# Fitting a minibinder to methylmalonyl-CoA mutase

This site on the large subunit of methylmalonyl-CoA mutase posed a problem of mixed chemistry. Small nonpolar residues shared a helix with charged ones, while nearby loops presented both hydrophobic side chains and polar backbone. A binder had to cover the greasy surface without stranding polar groups away from water.

Target sequence, possibly a single domain of the subunit: MAGAIRILIAKPGLDGHDRGAKVVAQALRDAGMDVIYTGLHQSVEDIVNAALREDVDVVGLSILSGTHLSICEKVIRQMREKGIGHKMVVVGGVIPEHDMPRLREMGVKGIFPNGTTFDAIISFLKENLAGPR

Starting binder, 72 residues: SDKLVTLEEIRQYLKEYIVERKEYERKLRRLRRRAGEMDRREYRREAQDLEDHIANRKYLIEQMRRYLRAHQ

Backbone model:
Amino acid sequence: MAGAIRILIAKPGLDGHDRGAKVVAQALRDAGMDVIYTGLHQSVEDIVNAALREDVDVVGLSILSGTHLSICEKVIRQMREKGIGHKMVVVGGVIPEHDMPRLREMGVKGIFPNGTTFDAIISFLKENLAGPR
Amino acid sequence: SDKLVTLEEIRQYLKEYIVERKEYERKLRRLRRRAGEMDRREYRREAQDLEDHIANRKYLIEQMRRYLRAHQ
Repeated sequence: MAGAIRILIAKPGLDGHDRGAKVVAQALRDAGMDVIYTGLHQSVEDIVNAALREDVDVVGLSILSGTHLSICEKVIRQMREKGIGHKMVVVGGVIPEHDMPRLREMGVKGIFPNGTTFDAIISFLKENLAGPR
Repeated sequence: SDKLVTLEEIRQYLKEYIVERKEYERKLRRLRRRAGEMDRREYRREAQDLEDHIANRKYLIEQMRRYLRAHQ
């Protein structure tokens, strides 16, 4: 049988605290996922290299700074350059509704704005990665 | 295998987020008292930034409370 969903949770940028992202990561572990939490101050290159090194199924980005379009574009582009463009990218945080179509066009598969429950995130990941193969 | 965060740490985060929300709320009140003295575009940008921080902290507070209730 396929193993647990393996997900990288990263907080790019210079926000001084990652408490919310840590708790989301813990909730995913409670649900049986294999969570790699990279901590604060991750460059795009660091995130992509970690995703490659850890052979994750999902790259999860926590972004509250308004840089979500720029960061997601760079992550997806570098993932494609490194041969892991097929891995899922999801993004959470402060994500305006009017930016969501552009994020989906880039290839972001899950968008979790403020108000998204832990259960909704967990259900999305399980439903979209538990394919019959 | 090891927890990324303990329930006690989550209780501490909850306290911190409440303090931070209140601090942002105080900053917004001070900003609103100065509104007539400011450029309108600058005021709207600063107010929106503070409102976003407040909303984010309210969301985090609610998520921590839900998590703690589910794990008591």

All structures and binding effects described here were inferred by computation, and none was observed experimentally.

The starting binder met the target with an N-terminal loop and two helices. Each variant was made from the best design so far and compared with it, and its substitutions were carried forward only if it ranked better.

## The second helix and the N-terminal loop

Asn56Asp + Gln63Ala, both in the second helix, outperformed the starting design in silico and was carried forward. Asn56 had only grazed target Leu64 and Asn114, whereas Asp56 settled against that leucine. Ala63 kept the contact with target Phe118 using a much smaller side chain. Elsewhere, binder Leu60 reached target Gly20, while binder Val5 and Tyr13 left target Val23. The helix may have seated more closely, but neither substitution could be credited alone.

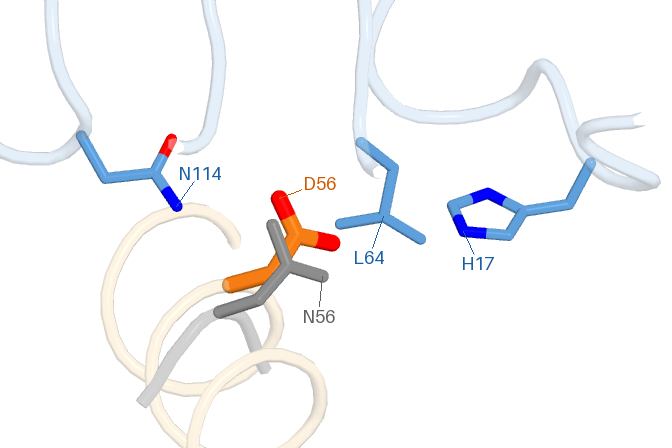
Asn56Asp, with the old side chain in gray, the new one in orange, and target His17, Leu64 and Asn114 in blue. These views use one predicted model apiece and draw its polar contacts as dashes; the text follows the consensus of the predictions, so the two can differ.

Asp2Asn, in the N-terminal loop, left computed binding about level and was not kept. Asp2 had been marginally in contact with target Arg29, and Asn2 made a backbone hydrogen bond to it. Aspartate made that bond in other models too, so it probably did not depend on the side chain.

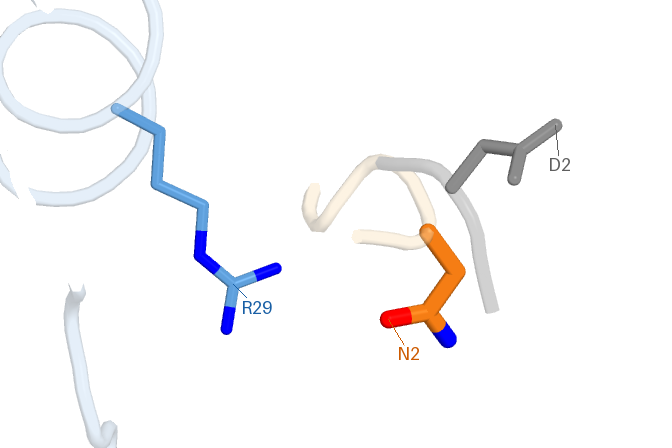
Asp2Asn beside target Arg29.

Lys3Pro, next along the loop, was predicted to be harmless but brought no gain. Lys3 had lain against target Gln26 and formed a salt bridge with target Asp30, while proline only brushed Gln26 and Arg29. The salt bridge apparently contributed little, as is common when water competes for both charges.

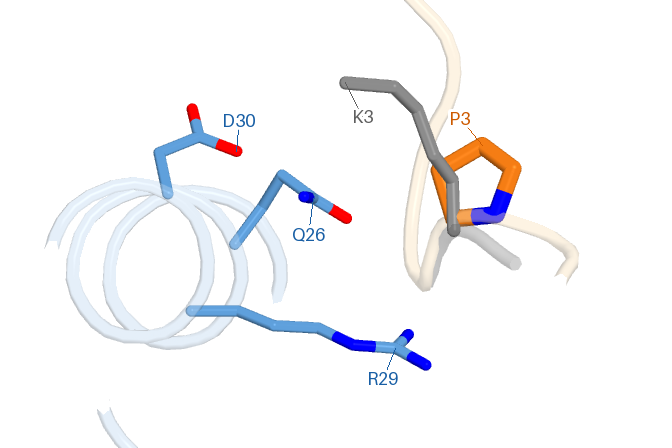
Lys3Pro with target Gln26, Arg29 and Asp30.

Asp52Leu ranked about the same as the best design so far and was set aside. At this second-helix position, both aspartate and leucine rested on target Val94. A hydrocarbon side chain looked like the more natural partner for valine, yet it picked up no further contact.

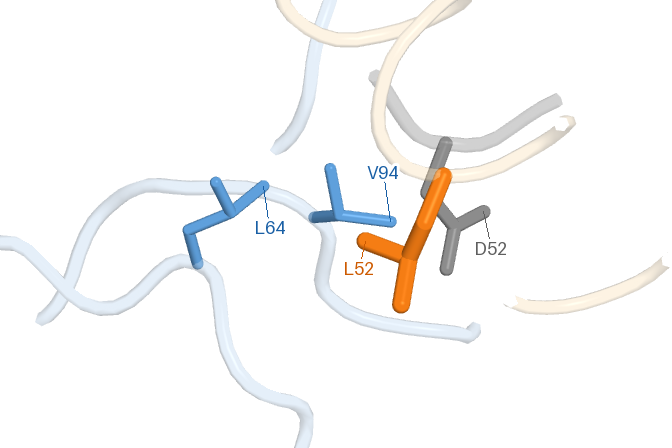
Asp52Leu near target Leu64 and Val94.

## Polar groups along the target helix

Tyr67His ranked far worse. Near the end of the second helix, Tyr67 had covered target Ala27 and Asp30 and hydrogen-bonded to the aspartate. With histidine, the binder could not be placed reliably, so there were no new contacts to examine. The shorter, more polar ring was probably unable to supply both the surface and the reach of tyrosine.

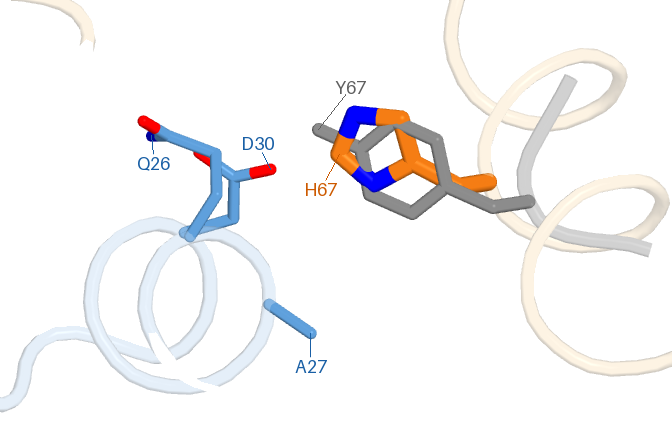
Tyr67His with target Gln26, Ala27 and Asp30.

Computed binding also went down sharply with Tyr13Gln + Glu16Gln, in the first helix. Tyr13 had leaned on target Arg19 and hydrogen-bonded to target Lys22, and Glu16 had formed a salt bridge with the same arginine. The variant yielded no trustworthy complex. Removing a ring and a negative charge from around one arginine was a plausible cause, although their shares could not be separated.

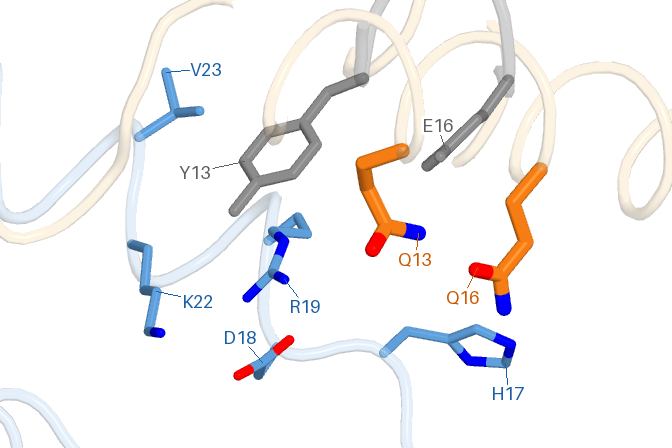
Tyr13Gln + Glu16Gln with target His17, Asp18, Arg19, Lys22 and Val23.

## Loops on both sides of the interface

Asp52Pro + Asp56Lys made no appreciable difference to the ranking and was not retained. Pro52 gave up the contact with target Val94, while Lys56 stayed against target Leu64 and added a salt bridge to target Asp15. Binder Val5 and Tyr59 gained packing, but the first helix lost hydrogen bonds to target Lys22 and Gly20 and a salt bridge to Arg19. These gains and losses may have cancelled, with proline's tendency to distort helices a possible further cost.

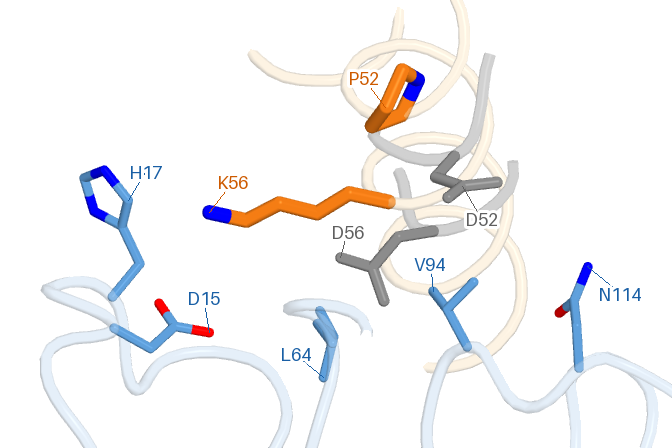
Asp52Pro + Asp56Lys among target Asp15, His17, Leu64, Val94 and Asn114.

Val5Lys + Tyr59His underperformed severely in silico. Val5, in the binder's loop, had touched target Gln26. Tyr59, in the second helix, had stretched across target Asn114, Gly115 and Thr116 and hydrogen-bonded to the Thr116 backbone. No dependable binding mode emerged for the variant. Histidine may have been too short to span that target loop, but the new charge at position 5 could also have been responsible.

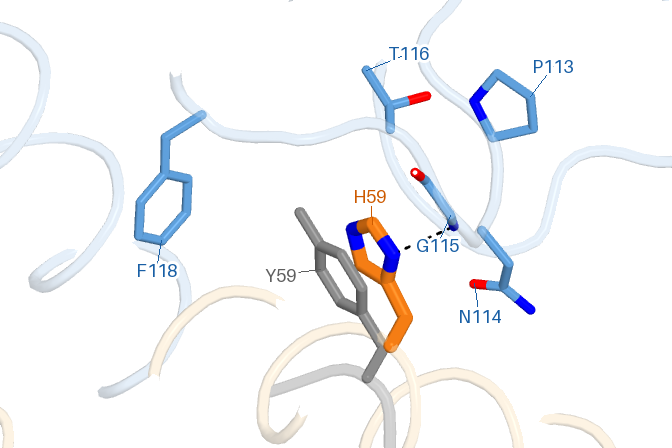
Tyr59His with target Pro113, Asn114, Gly115, Thr116 and Phe118.

Lys3Leu + Leu4Glu was predicted to be very harmful, and it left the binder's position uncertain. Leu4 had nestled among target Ala25, Arg29 and Tyr37, with a backbone hydrogen bond to target Gln26. Since proline had already removed the Lys3 salt bridge without penalty, suspicion fell mainly on Glu4. A carboxylate would be costly to bury where leucine had fitted, even beside an arginine.

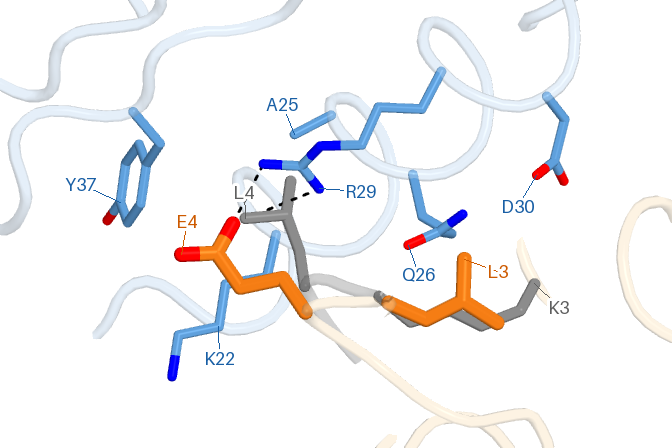
Lys3Leu + Leu4Glu with target Lys22, Ala25, Gln26, Arg29, Asp30 and Tyr37.

With Tyr59Thr, computed binding went down. Where tyrosine had spanned target Asn114 to Thr116, threonine reached only Gly115, touching it and hydrogen-bonding to its backbone. Packing shifted elsewhere as well: binder Ala55 gained target Asn114, for example, while binder Ile10 lost target Val23. A replacement hydrogen bond seemed insufficient to make up for the broad face of the ring.

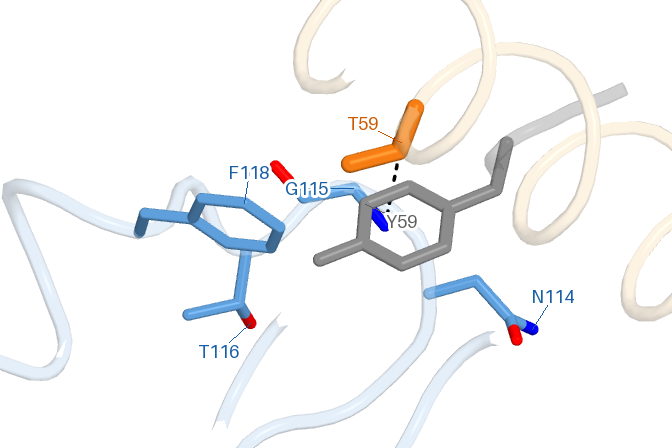
Tyr59Thr beside target Asn114, Gly115, Thr116 and Phe118.

Asp52Val + His53Gln ranked better and became the best design so far. Val52 touched both target Leu64 and Val94, where aspartate had met only Val94. Meanwhile, Gln53 largely withdrew from the target leucine that His53 had contacted. Hydrophobicity at position 52 was an incomplete explanation, because leucine there had brought no gain. Valine's compact branching may have fitted better, or replacing the neighboring histidine may have made room.

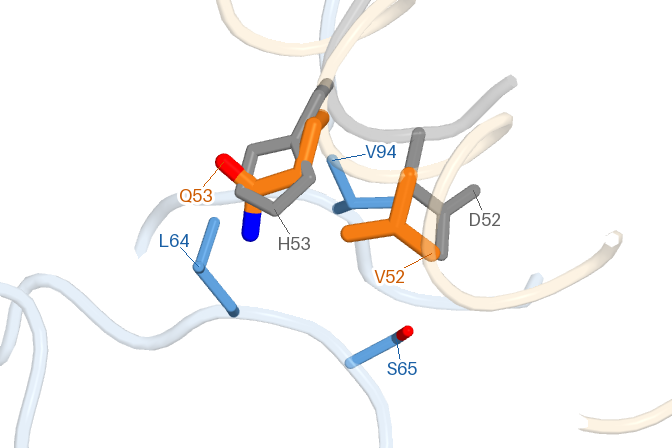
Asp52Val + His53Gln with target Leu64, Ser65 and Val94.

## The surface around target Gly20 and Val23

Tyr17Trp, in the first helix, underperformed by a wide margin in silico. Tyr17 had lain along target Arg19 and hydrogen-bonded to the backbone of target Gly20. Tryptophan touched both residues but lacked that bond, and binder Leu60 lost its own contact with Gly20. New packing by binder Val5 and Met64 did not compensate. The position appeared to need tyrosine's hydroxyl, its narrower ring, or both.

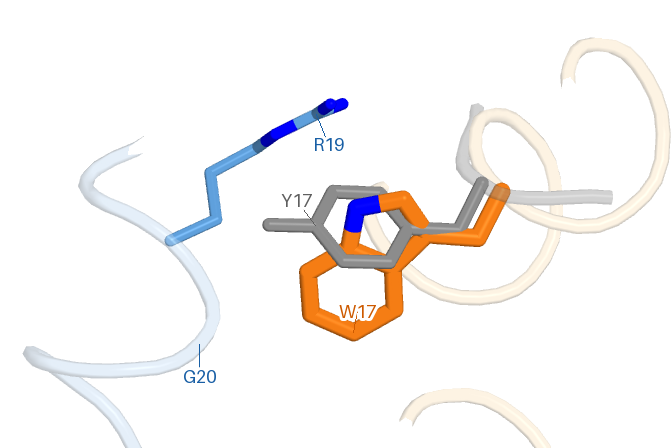
Tyr17Trp next to target Arg19 and Gly20.

Asp2Gly + Ile10Tyr ranked far worse and gave no credible docked arrangement. Asp2 had made a backbone hydrogen bond to target Arg29, and Ile10, in the first helix, had sat against target Val23. Position 2 had already tolerated asparagine, so crowding by the bulky Tyr10 seemed the likelier cause. Glycine could nevertheless have contributed by loosening the loop.

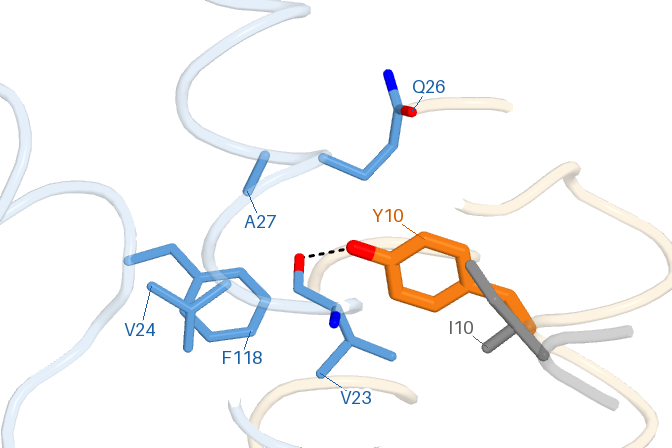
Ile10Tyr with target Val23, Val24, Gln26, Ala27 and Phe118.

Leu60Phe sent computed binding up by a large margin and was carried forward. From the second helix, leucine had reached only target Gly20. Phenylalanine kept that contact and extended to target Val24 and Phe118. Glycine's lack of a side chain leaves space on a helix surface, and the ring probably filled it while joining the neighboring hydrophobic groups into one patch. The salt bridge from binder Lys3 to target Asp30 disappeared, again suggesting that it was dispensable.

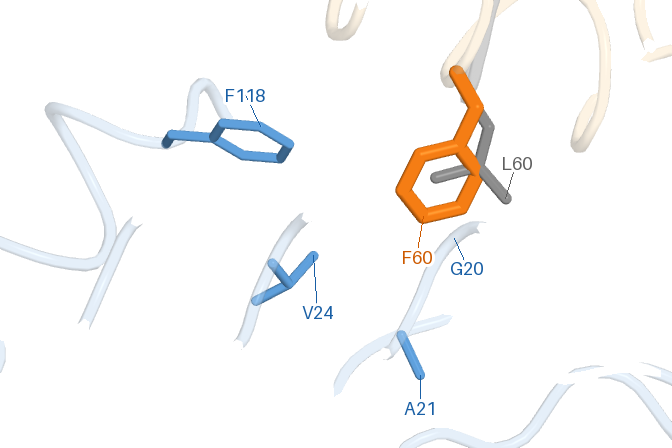
Leu60Phe with target Gly20, Ala21, Val24 and Phe118.

## The rim and the surroundings of target Phe118

Lys3Asn + Arg41Ala was predicted to be harmless, though no improvement, and was not adopted. Asn3 traded lysine's packing against target Gln26 for glancing contacts with Gln26 and Arg29. Position 41, in the second helix, had no persistent contact with the target as either residue. Neither positive charge seemed necessary.

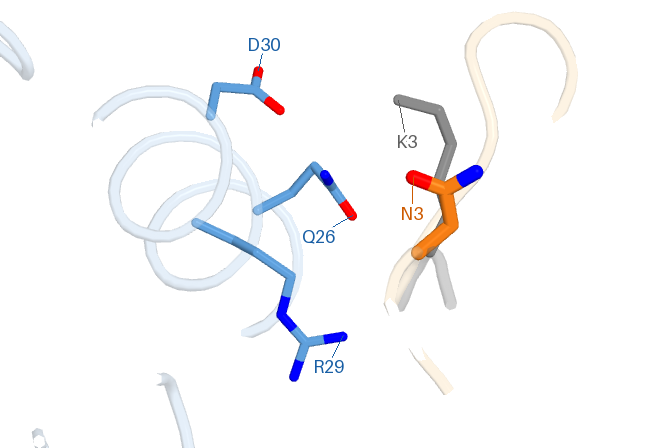
Lys3Asn near target Gln26, Arg29 and Asp30.

Ala63Ile + Met64Ile underperformed the best design so far in silico. Both second-helix positions kept their partners, target Phe118 and Val23 respectively, but binder Phe60 lost its contacts with target Val24 and Phe118. The isoleucines, which branch close to the backbone, may have propped the helix away from the surface about a turn from that ring. Either or both could have been at fault.

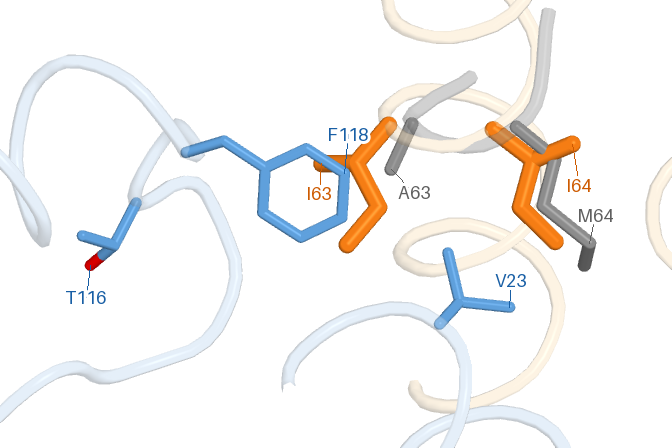
Ala63Ile + Met64Ile with target Val23, Thr116 and Phe118.

Leu4Ile + Arg26Glu left the ranking essentially unchanged and was not kept. Ile4 retained target Ala25 and Arg29, exchanged target Tyr37 for Lys22 and Val35, and lacked the backbone bond to target Gln26. The binder's own position 26, in the first helix, made no lasting target contact before or after. The loop seemed able to accommodate another aliphatic residue at position 4 by shifting its footing.

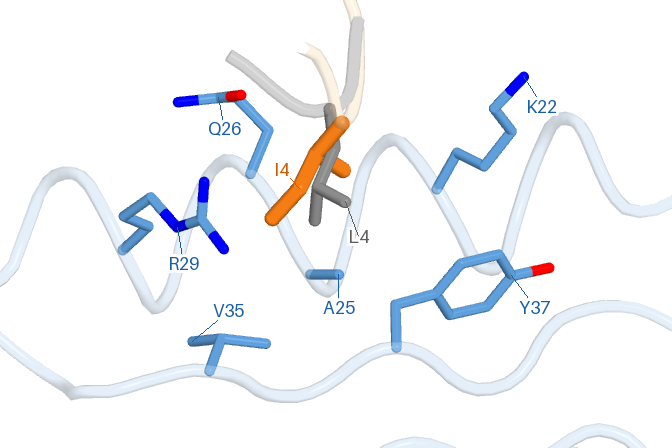
Leu4Ile among target Lys22, Ala25, Gln26, Arg29, Val35 and Tyr37.

Lys3Ala + Arg57Asp was predicted to be harmful. Ala3 only skimmed target Gln26 and Arg29, much as the tolerated proline and asparagine had, which pointed toward position 57 in the second helix. Arg57 had sat near the like charge of target Arg19, but it had also hydrogen-bonded to target His17. The shorter aspartate engaged neither steadily, and binder Phe60 lost target Phe118. Any relief from repulsion was apparently outweighed by the lost contacts.

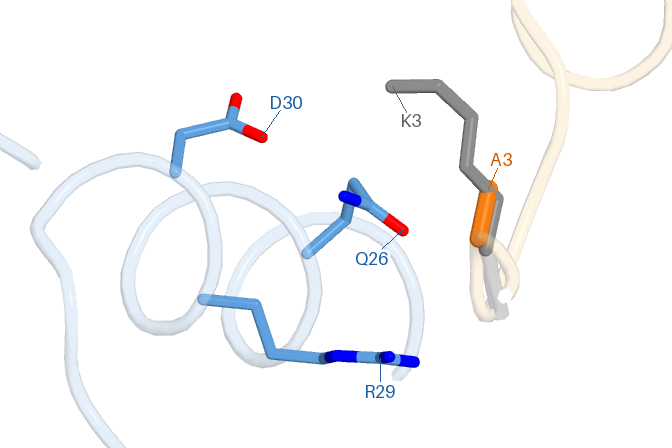
Lys3Ala beside target Gln26, Arg29 and Asp30.

## The whole interface

The best design overall carried Asp52Val + His53Gln + Asn56Asp + Leu60Phe + Gln63Ala, all in the second helix. It ranked far better than the starting design, and its interface was predicted with confidence.

Final binder sequence: SDKLVTLEEIRQYLKEYIVERKEYERKLRRLRRRAGEMDRREYRREAQDLEVQIADRKYFIEAMRRYLRAHQ

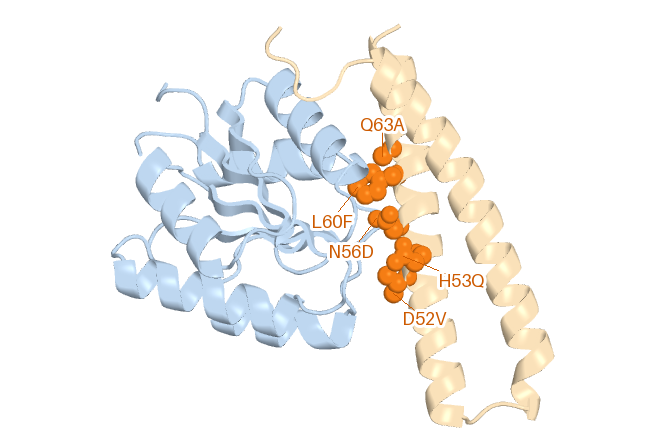
The final complex, with the target in pale blue, the binder in pale orange, and side chains that differ from the start as orange spheres.

The predictions favored a hydrophobic center built on binder Phe60, whose ring covered target Gly20, Val24 and Phe118 and gave the only gain traceable to a single substitution. Around it, the preferred binder had a small Ala63, a flexible Met64 and an aliphatic Ile10. Farther out, Val52 (alongside Gln53) and Asp56 met target Leu64, and leucine or isoleucine at position 4 lay against target Ala25 and Arg29. These surrounding preferences came from paired substitutions and were less certain.

The predictions also favored tyrosines that combined packing with a hydrogen bond: binder Tyr17 to the backbone of target Gly20, Tyr59 to that of target Thr116, and Tyr67 to target Asp30. Paired variants supported keeping binder Tyr13 and Glu16 around target Arg19, and the long Arg57 within reach of target His17. Binder position 3 and the noncontacting positions 26 and 41 appeared tolerant of change.

The changes to avoid, by these predictions, were shrinking or enlarging those tyrosines and, more tentatively, putting a charge at binder position 4, adding bulk at 10, reversing the charge at 57, or placing branched residues at 63 and 64 together. Extra hydrophobic bulk was favored where it reached new target surface while leaving the neighboring packing and hydrogen bonds in place.